# Recognition of an archaeal RNA polymerase by an antibody Fv

The target was an archaeal DNA-directed RNA polymerase, possibly a single domain of it.

Target sequence: MEVKIINDEKSSLDIEIASVTLAEVLRVYANNAGAKVSVWKREHPTKNPILHIEADNAKKVLKDAIKNLEKEIDSAVTDFKKLK

Starting Fv, with VH and VL each numbered sequentially: VH: QVQLVQSGAEVKKPGSSVKVSCKASGGTDSIERYSWVRQAPGQGLEWMGGIVPAFGVANYAQKFQGRVTITADESTSTAYMELSSLRSEDTAVYYCARGNHEYSKSRSLLGVWGQGTLVTVSS VL: AIRMTQSPSSVSASVGDRVTITCRASQGIYNKLAWYQQKPGRAPKLLISTASTLQSGVPSRFSGGGSGRGFTLTISSLQLEDFATYYCQQAYSLPITFGQGTKVEIK

Predicted structure:
């Protein structure tokens, strides 16, 4: 999966993501991590979504969002192992 | 080639408001930031704020927070800046400018500029 | 807000002179620095992006350098059309901020 940085400013970050599902998940987790603005949009159905994050430190918010997502995935893996 | 064309010069009384338009043509890009920069006579450049039309998100310099409203109409490719409670110190040329992200990962680069709109505030 | 400080405030120079303008940021901005030229009654014109990248149509006598906090604009051999005011601008953090400008005048 390709991730392309379109805008990389301290308080404003735009990332092109090749997955609508991942864009929506990161939108939610970035909001939970304290983003002032977390949205995404596709300009056209054939184009990748662009995730837009605004925060005092936008990269930190995204990094925290990814870290929290990883924790949830790890927790789910652990729970699934108990089914055996 | 994108071009930015602004509305004409205005003369205003103190306490009133002004709304300046900036129409983009020839390769508009709604994911770019359209910024407003003013320049008082004999002074430097001062960023007032900007908007990314695709997201509807506006940001303002603290000095203008509460007095400036920046909006965009994607259907007409036009951005607007409205400044209220005008004072004589607001006499300036008001520029709109657009980012150009082709050479850097920043919407703060101002590669395309409008011709400027002189706003004179006099009592 | 990131403060941008230019020096000198003005320079008197002759055609053919080498002119160097410096710009310092109050904090690190990587290479996210632009230079603009403005002539009286005209909108600013972007000359250099990302500290050192010349814009299309800008003469090669213009060059930019630096990173982090310290940046330079150099005009290697000043021409008549280069007499103008030059601004640096950081493109890293909102709010966008400019240096106070440097006026290049005929001696």
């Amino acid at each position: 999966m390709e991730v392309k940085i379109i805008n990389d400013e301290k308080s404003s970050l735009d990332i092109e993501i090749a997955s609508v599902t991942l864009a929506e998940v990161l939108r939610v987790y970035a909001n939970n991590a304290g983003a002032k603005v977390s949205v995404w949009k596709r300009e056209h159905p054939t184009k990748n979504p662009i995730l837009h994050i605004e925060a005092d430190n936008a990269k930190k918010v995204l990094k925290d969002a990814i870290k929290n997502l990883e924790k949830e995935i790890d927790s789910a893996v652990t729970d699934f192992k108990k089914l055996k | 080639q994108v071009q930015l064309v602004q509305s004409g010069a205005e003369v205003k009384k103190p306490g009133s408001s002004v709304k300046v338009s900036c129409k983009a043509s020839g390769g508009t890009d709604s994911i770019e930031r359209y910024s407003w920069v003013r320049q008082a006579p004999g002074q430097g450049l001062e960023w007032m704020g900007g908007i990314v039309p695709a997201f509807g998100v506006a940001n303002y310099a603290q000095k203008f927070q509460g007095r400036v409203t920046i909006t965009a109409d994607e259907s007409t490719s036009t951005a607007y800046m409205e400044l209220s409670s005008l004072r004589s110190e607001d006499t300036a040329v008001y520029y709109c400018a657009r980012g150009n992200h082709e050479y850097s990962k920043s919407r703060s680069l101002l590669g395309v500029w409008g011709q400027g709109t002189l706003v004179t505030v006099s009592s | 807000a990131i403060r941008m400080t230019q020096s000198p405030s003005s320079v008197s120079a002759s055609v053919g002179d080498r002119v160097t303008i410096t710009c310092r940021a109050s904090q690190g901005i990587y290479n996210k620095l632009a230079w603009y030229q403005q002539k009286p009654g005209r909108a600013p014109k972007l000359l250099i992006s990302t500290a050192s990248t010349l814009q299309s149509g800008v003469p090669s006598r213009f060059s930019g350098g630096g990173s982090g906090r310290g940046f330079t604009l150099t005009i290697s051999s000043l021409q008549l059309e280069d007499f103008a005011t030059y601004y640096c601008q950081q493109a890293y953090s909102l709010p966008i901020t400019f240096g106070q400008g440097t006026k290049v005048e005929i001696k």

Every structure described here, and every gain, loss or absence of change in binding, is a computational estimate rather than a measurement.

## CDR-L3 and the target's K10 loop

What VL S93D did to predicted binding, relative to the starting design, was improve it greatly. The serine version could not be placed on the target with confidence, whereas VL D93 lay against target K10 and hydrogen-bonded to both the backbone and the side chain of S11. A short carboxylate is a good acceptor for such donors and probably helped fix the Fv on this loop. This became the best design so far.

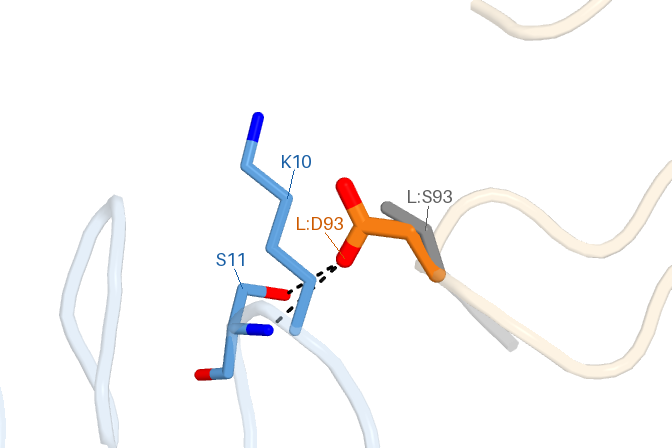
VL S93D beside target K10 and S11, with the old side chain in gray, the new one in orange and target residues in blue. These views use one predicted model apiece and draw its polar contacts as dashes; the text goes by what most predictions agree on, which may be fewer bonds.

## CDR-H1, CDR-H2 and the target's strands

VH F55V was expected to lower affinity sharply and was not kept. In CDR-H2, the phenylalanine had covered target V39, W40, K41, I50 and H52, while valine reached only H52. VH V57 gained contact with H52, but the backbone hydrogen bond from VH A54 to K41 and the salt bridge from VL K32 to target D8 disappeared. Valine seemed too small to span these strands.

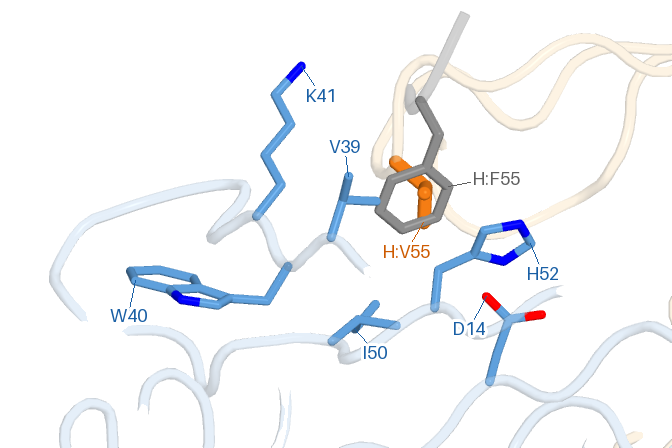
VH F55V with target V39, W40, K41, I50 and H52.

Following VH R33I, the target was predicted to be bound less well than by the best design so far, so arginine stayed. This CDR-H1 residue had formed a salt bridge with target E9, whereas isoleucine, short and uncharged, made no lasting contact. The VL K32 bridge to D8 also broke, and new hydrogen bonds from VH R107 to E9 and S12 apparently did not compensate.

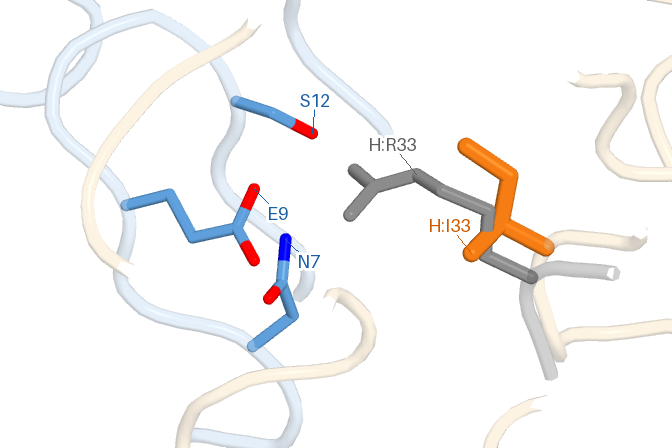
VH R33I with target N7, E9 and S12.

The modelled effect of VH I31F was to improve binding, and the mutation was carried forward. Isoleucine had touched only target I50, while the larger ring extended across K41, R42 and E43 as well. Even charged residues offer methylene groups for an aromatic face to rest on, so added burial was a plausible cause. An unfavorable approach of VH D29 to target E43 also disappeared.

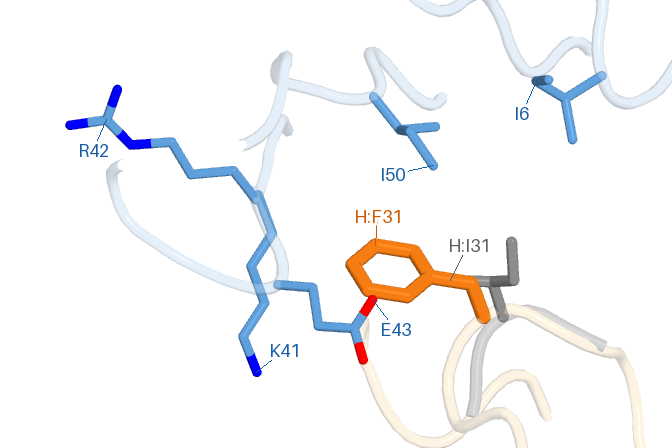
VH I31F with target K41, R42, E43 and I50.

VH R33H/F55H with VL Y92E was expected to weaken binding greatly, and the set was dropped. VH H33 did not retain the bridge to target E9. VH H55 hydrogen-bonded to target H52 and still touched V39, but gave up W40, K41 and I50. VL E92 kept the backbone hydrogen bond to target K10 without the tyrosine's packing. The VH losses echoed earlier designs, although no single mutation could be blamed.

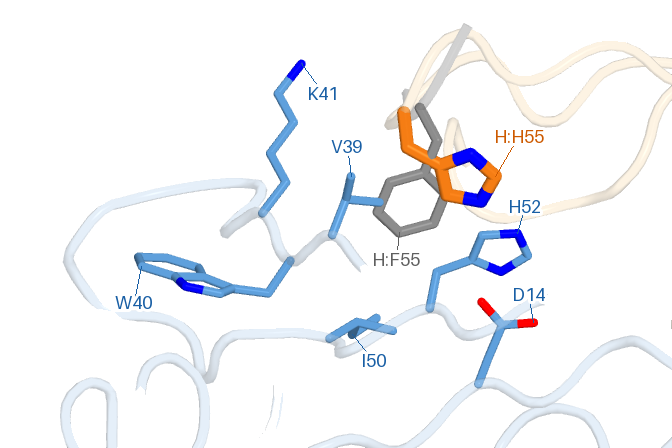
VH F55H with target V39, W40, K41, I50 and H52.

## CDR-H3 and the target strand around I6

After VH H101V/S106N with VL Y30G, the target was predicted to be bound better, and this became the best design so far. In CDR-H3, V101 made a hydrophobic contact with target I6, where histidine had found no stable partner. VH N106, like the serine, only grazed I6, N7 and E9, now adding D8. VL position 30 made no steady contact in either form. The valine offered the simplest explanation, but the mutations were not tested separately.

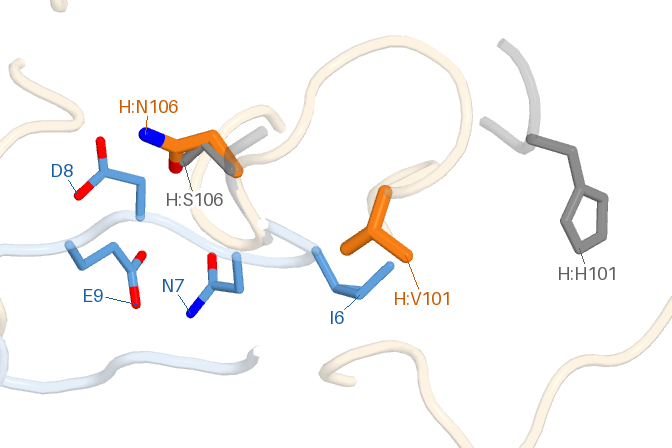
VH H101V/S106N with target I6, N7, D8 and E9.

## Around target K41, K10 and E9

What VH A54P did to computed binding was reduce it, and alanine was retained. The alanine backbone had hydrogen-bonded to target K41, which proline merely brushed. Proline lacks an amide hydrogen and restricts the backbone, either of which could have disturbed CDR-H2. The salt bridge from framework residue VH E74 to K41 and the VH V101 contact with I6 were also lost.

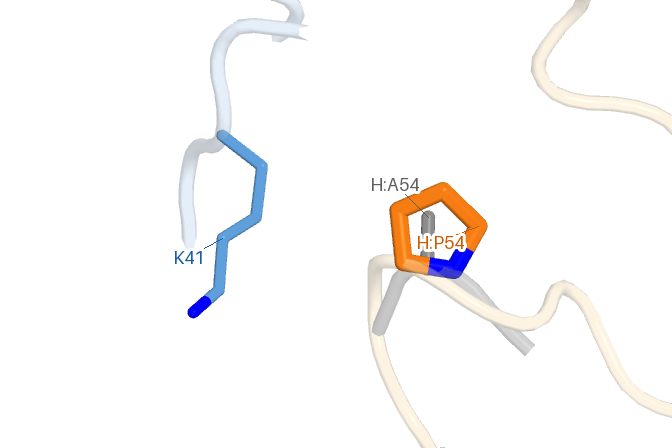
VH A54P with target K41.

VL L94Y was expected to lower affinity substantially and was set aside. Leucine had lightly touched target E9, S11 and S12, and tyrosine was equally tenuous against E9, S12 and E54. VL D93 gained a salt bridge to K10, while VH S108 lost its backbone hydrogen bond to E9. The bulkier ring may have shifted nearby loops, but the contacts did not fully explain so large a decline.

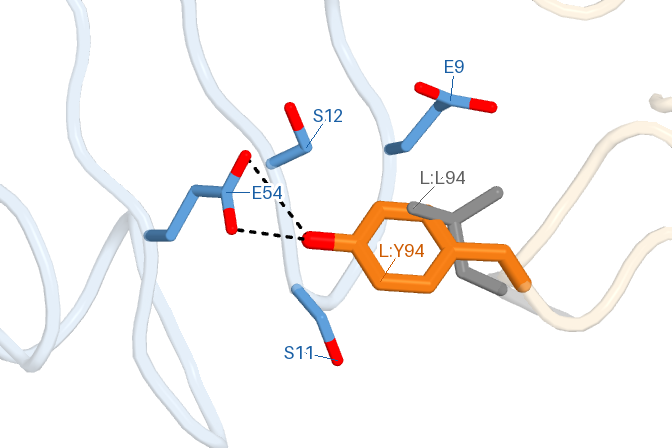
VL L94Y with target E9, S11, S12 and E54.

Following VL D93E, predicted binding was far poorer than for the best design so far, so aspartate remained. Glutamate kept the charge but lost the hydrogen bonds to target S11 and only skimmed K10. The VH S108 backbone bond to E9 and the VL K32 bridge to D8 went too. Since serine had also fared poorly, the position seemed to need a carboxylate at just the reach of aspartate.

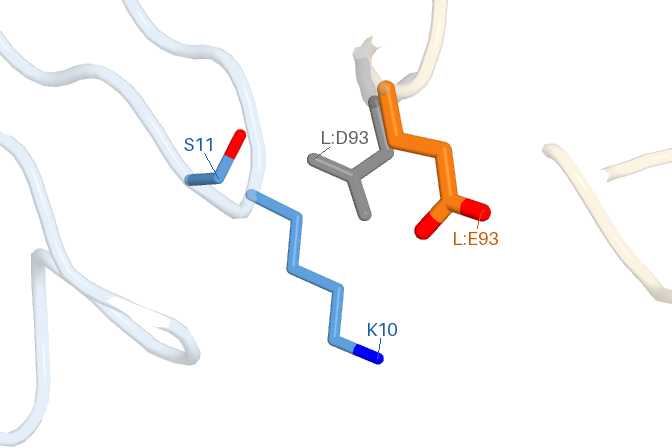
VL D93E with target K10 and S11.

## The surfaces facing VH 55 and VH 33

The modelled effect of VH F55R was a large reduction in binding, and it was not adopted. Arginine formed a salt bridge with target D14 but, of the phenylalanine's partners, kept only H52. VH N59 also lost its hydrogen bond to target E54. An ion pair apparently could not replace broad nonpolar contact.

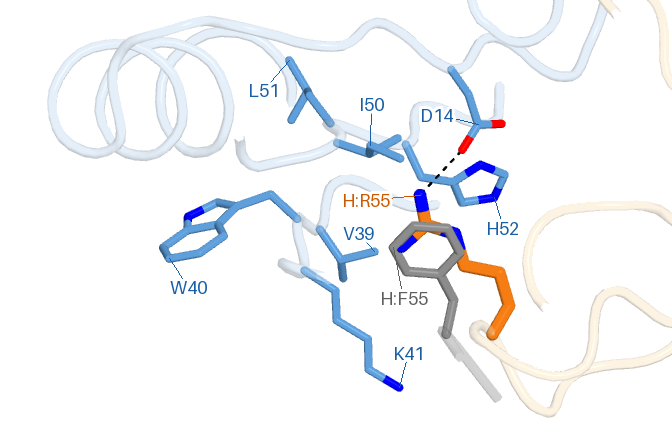
VH F55R with target D14, V39, W40, K41, I50 and H52.

VH R33Y was expected to cost much of the affinity and was discarded. Like isoleucine and histidine, tyrosine made no persistent target contact, and the bridges to E9 and, through VL K32, to D8 both vanished. Gains elsewhere, including a VH R107 backbone hydrogen bond to E9, did not offset this. Length with positive charge appeared to matter more than bulk.

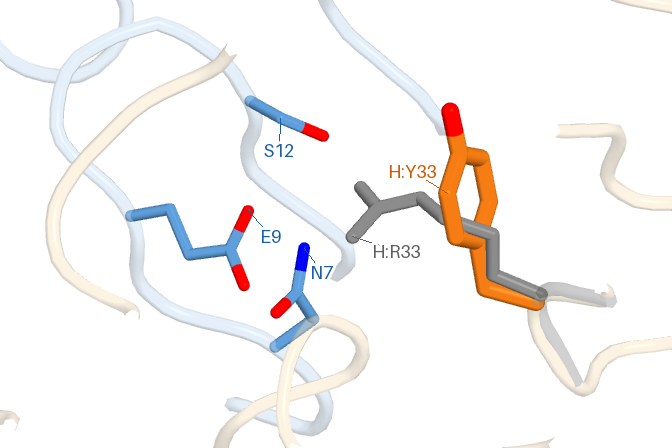
VH R33Y with target N7, E9 and S12.

With VH F55D, the target was predicted to be bound far worse, and phenylalanine again stayed. The complex could no longer be modelled reliably, so no new contacts could be assigned. A small, strongly hydrated carboxylate was presumably a poor substitute for a ring lying over target V39 and I50.

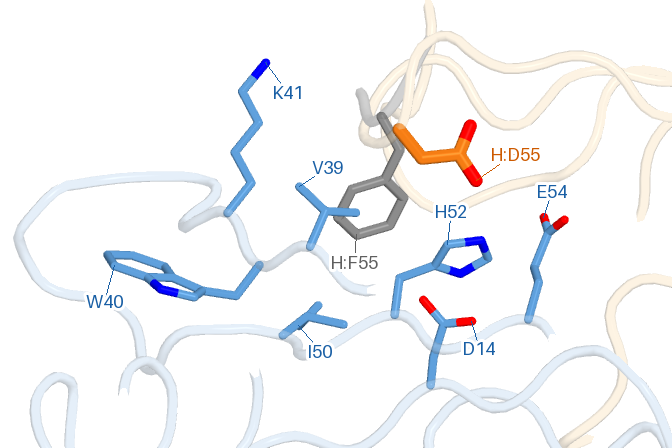
VH F55D, laid onto the earlier design's pose, with target V39, W40, K41, I50 and H52.

## Along the target segment from I6 to D14

What VH N106R did to predicted binding was reduce it, so asparagine was kept. Despite the nearby acidic D8 and E9 of the target, arginine formed no salt bridge and only grazed I6. VH K105 lost its backbone pairing with D8, and VH V101 left I6. The long side chain may have displaced CDR-H3.

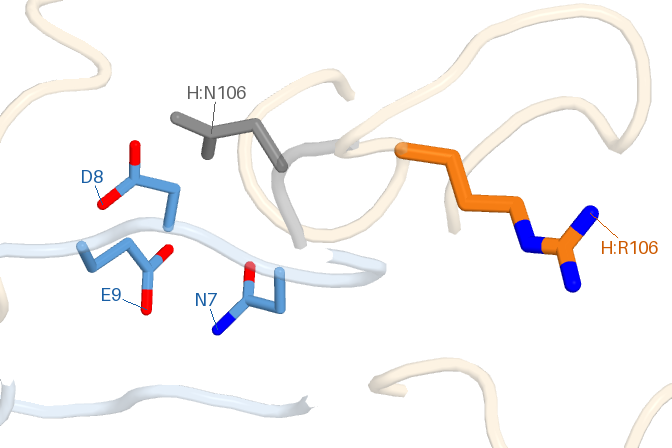
VH N106R with target N7, D8 and E9.

VL Y92Q was expected to leave affinity essentially intact, and the best design so far was unchanged. Glutamine gave up the ring's contact with target K10 but preserved the hydrogen bond between the two backbones. The main chain therefore seemed to do most of the work here.

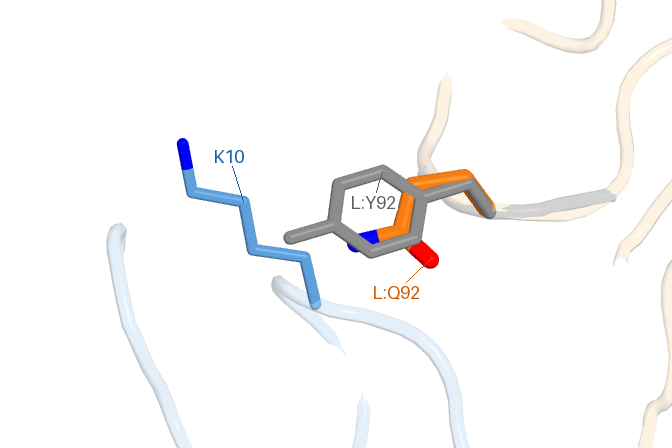
VL Y92Q with target K10.

Following VH R33Y/N59S/N106Q, computed binding was much worse, and none of the mutations was retained. VH Y33 again lacked the bridge to target E9, S59 only brushed E54 where asparagine had hydrogen-bonded, and Q106 stayed loosely against N7, D8 and E9. R33Y alone had already caused a large decline, so little could be inferred about the other two.

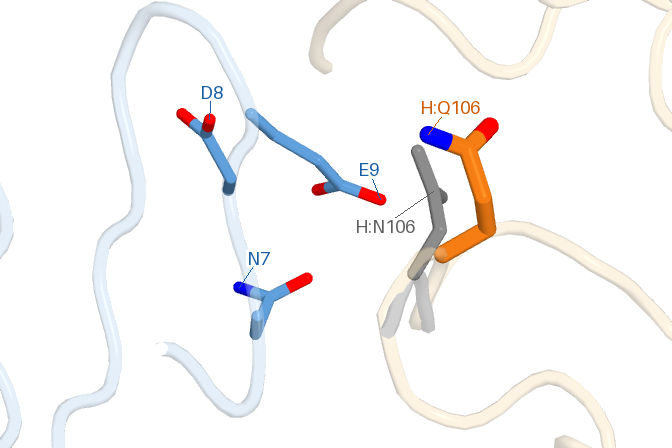
VH N106Q with target N7, D8 and E9.

The predicted effect of VH A54T/R107K/S108G was to reduce binding, and the set was not kept. VH T54 rested against target K41 without the backbone hydrogen bond. VH K107 maintained the contacts with N7 but not the arginine's salt bridge to D14. VH G108 kept its backbone bond to E9, but had no hydroxyl for the side-chain bond. As with A54P, the VH E74 bridge to K41 and the VH V101 contact with I6 disappeared. The individual costs could not be separated.

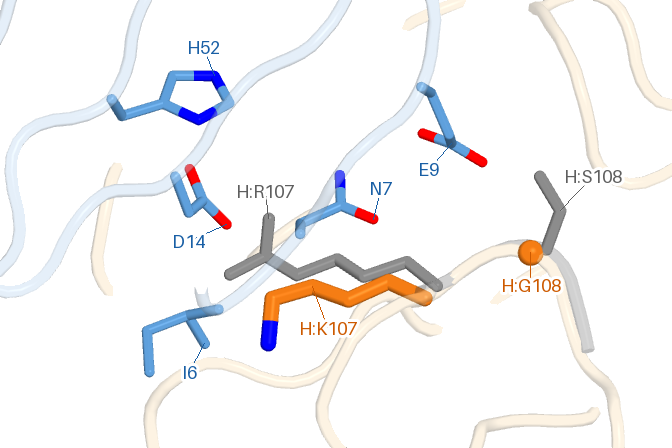
VH R107K/S108G with target N7, E9 and D14.

## The interface as a whole

The best design overall carried VH I31F/H101V/S106N and VL Y30G/S93D. It had a confidently modelled interface and was predicted to bind far better than the starting Fv.

Final sequence: VH: QVQLVQSGAEVKKPGSSVKVSCKASGGTDSFERYSWVRQAPGQGLEWMGGIVPAFGVANYAQKFQGRVTITADESTSTAYMELSSLRSEDTAVYYCARGNVEYSKNRSLLGVWGQGTLVTVSS VL: AIRMTQSPSSVSASVGDRVTITCRASQGIGNKLAWYQQKPGRAPKLLISTASTLQSGVPSRFSGGGSGRGFTLTISSLQLEDFATYYCQQAYDLPITFGQGTKVEIK

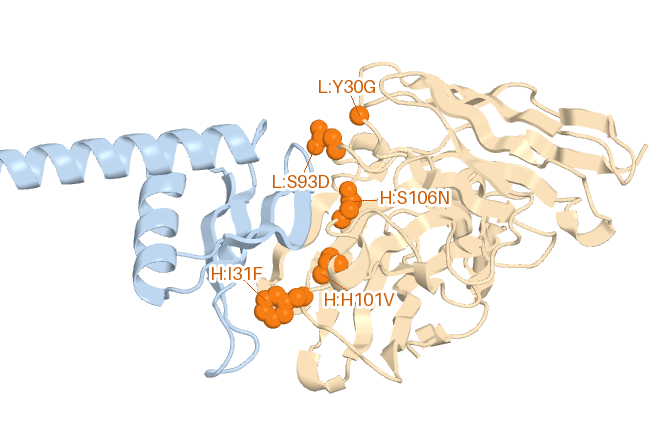
The final complex, with the target in pale blue, the binder in pale orange and side chains that differ from the start as orange spheres.

On the target's strands, the predictions favored aromatic cover: phenylalanine at VH 55 over V39, W40, K41, I50 and H52, and another at VH 31 over K41, E43 and I50. Valines at VH 57 and VH 101 added contacts with target V37 and I6. Alanine at VH 54 preserved a backbone bond to K41, which also paired with VH E74.

Elsewhere they favored precisely placed polar groups. Aspartate at VL 93 engaged the target's K10–S11 loop, and arginine at VH 33 paired with E9. The complex also used VL K32 against D8, VH R107 against N7 and D14, VH S108 against E9 and VH N59 against E54, although these were not tested singly. VH K105 and VL Y92 bonded through their backbones to D8 and K10, and the latter position tolerated glutamine.

The predictions argued against small or charged residues at VH 55, uncharged ones at VH 33, proline at VH 54, tyrosine at VL 94, arginine at VH 106 and even the conservative glutamate at VL 93. Complementary charge appeared useful only where the side chain could reach its partner without disturbing neighboring contacts.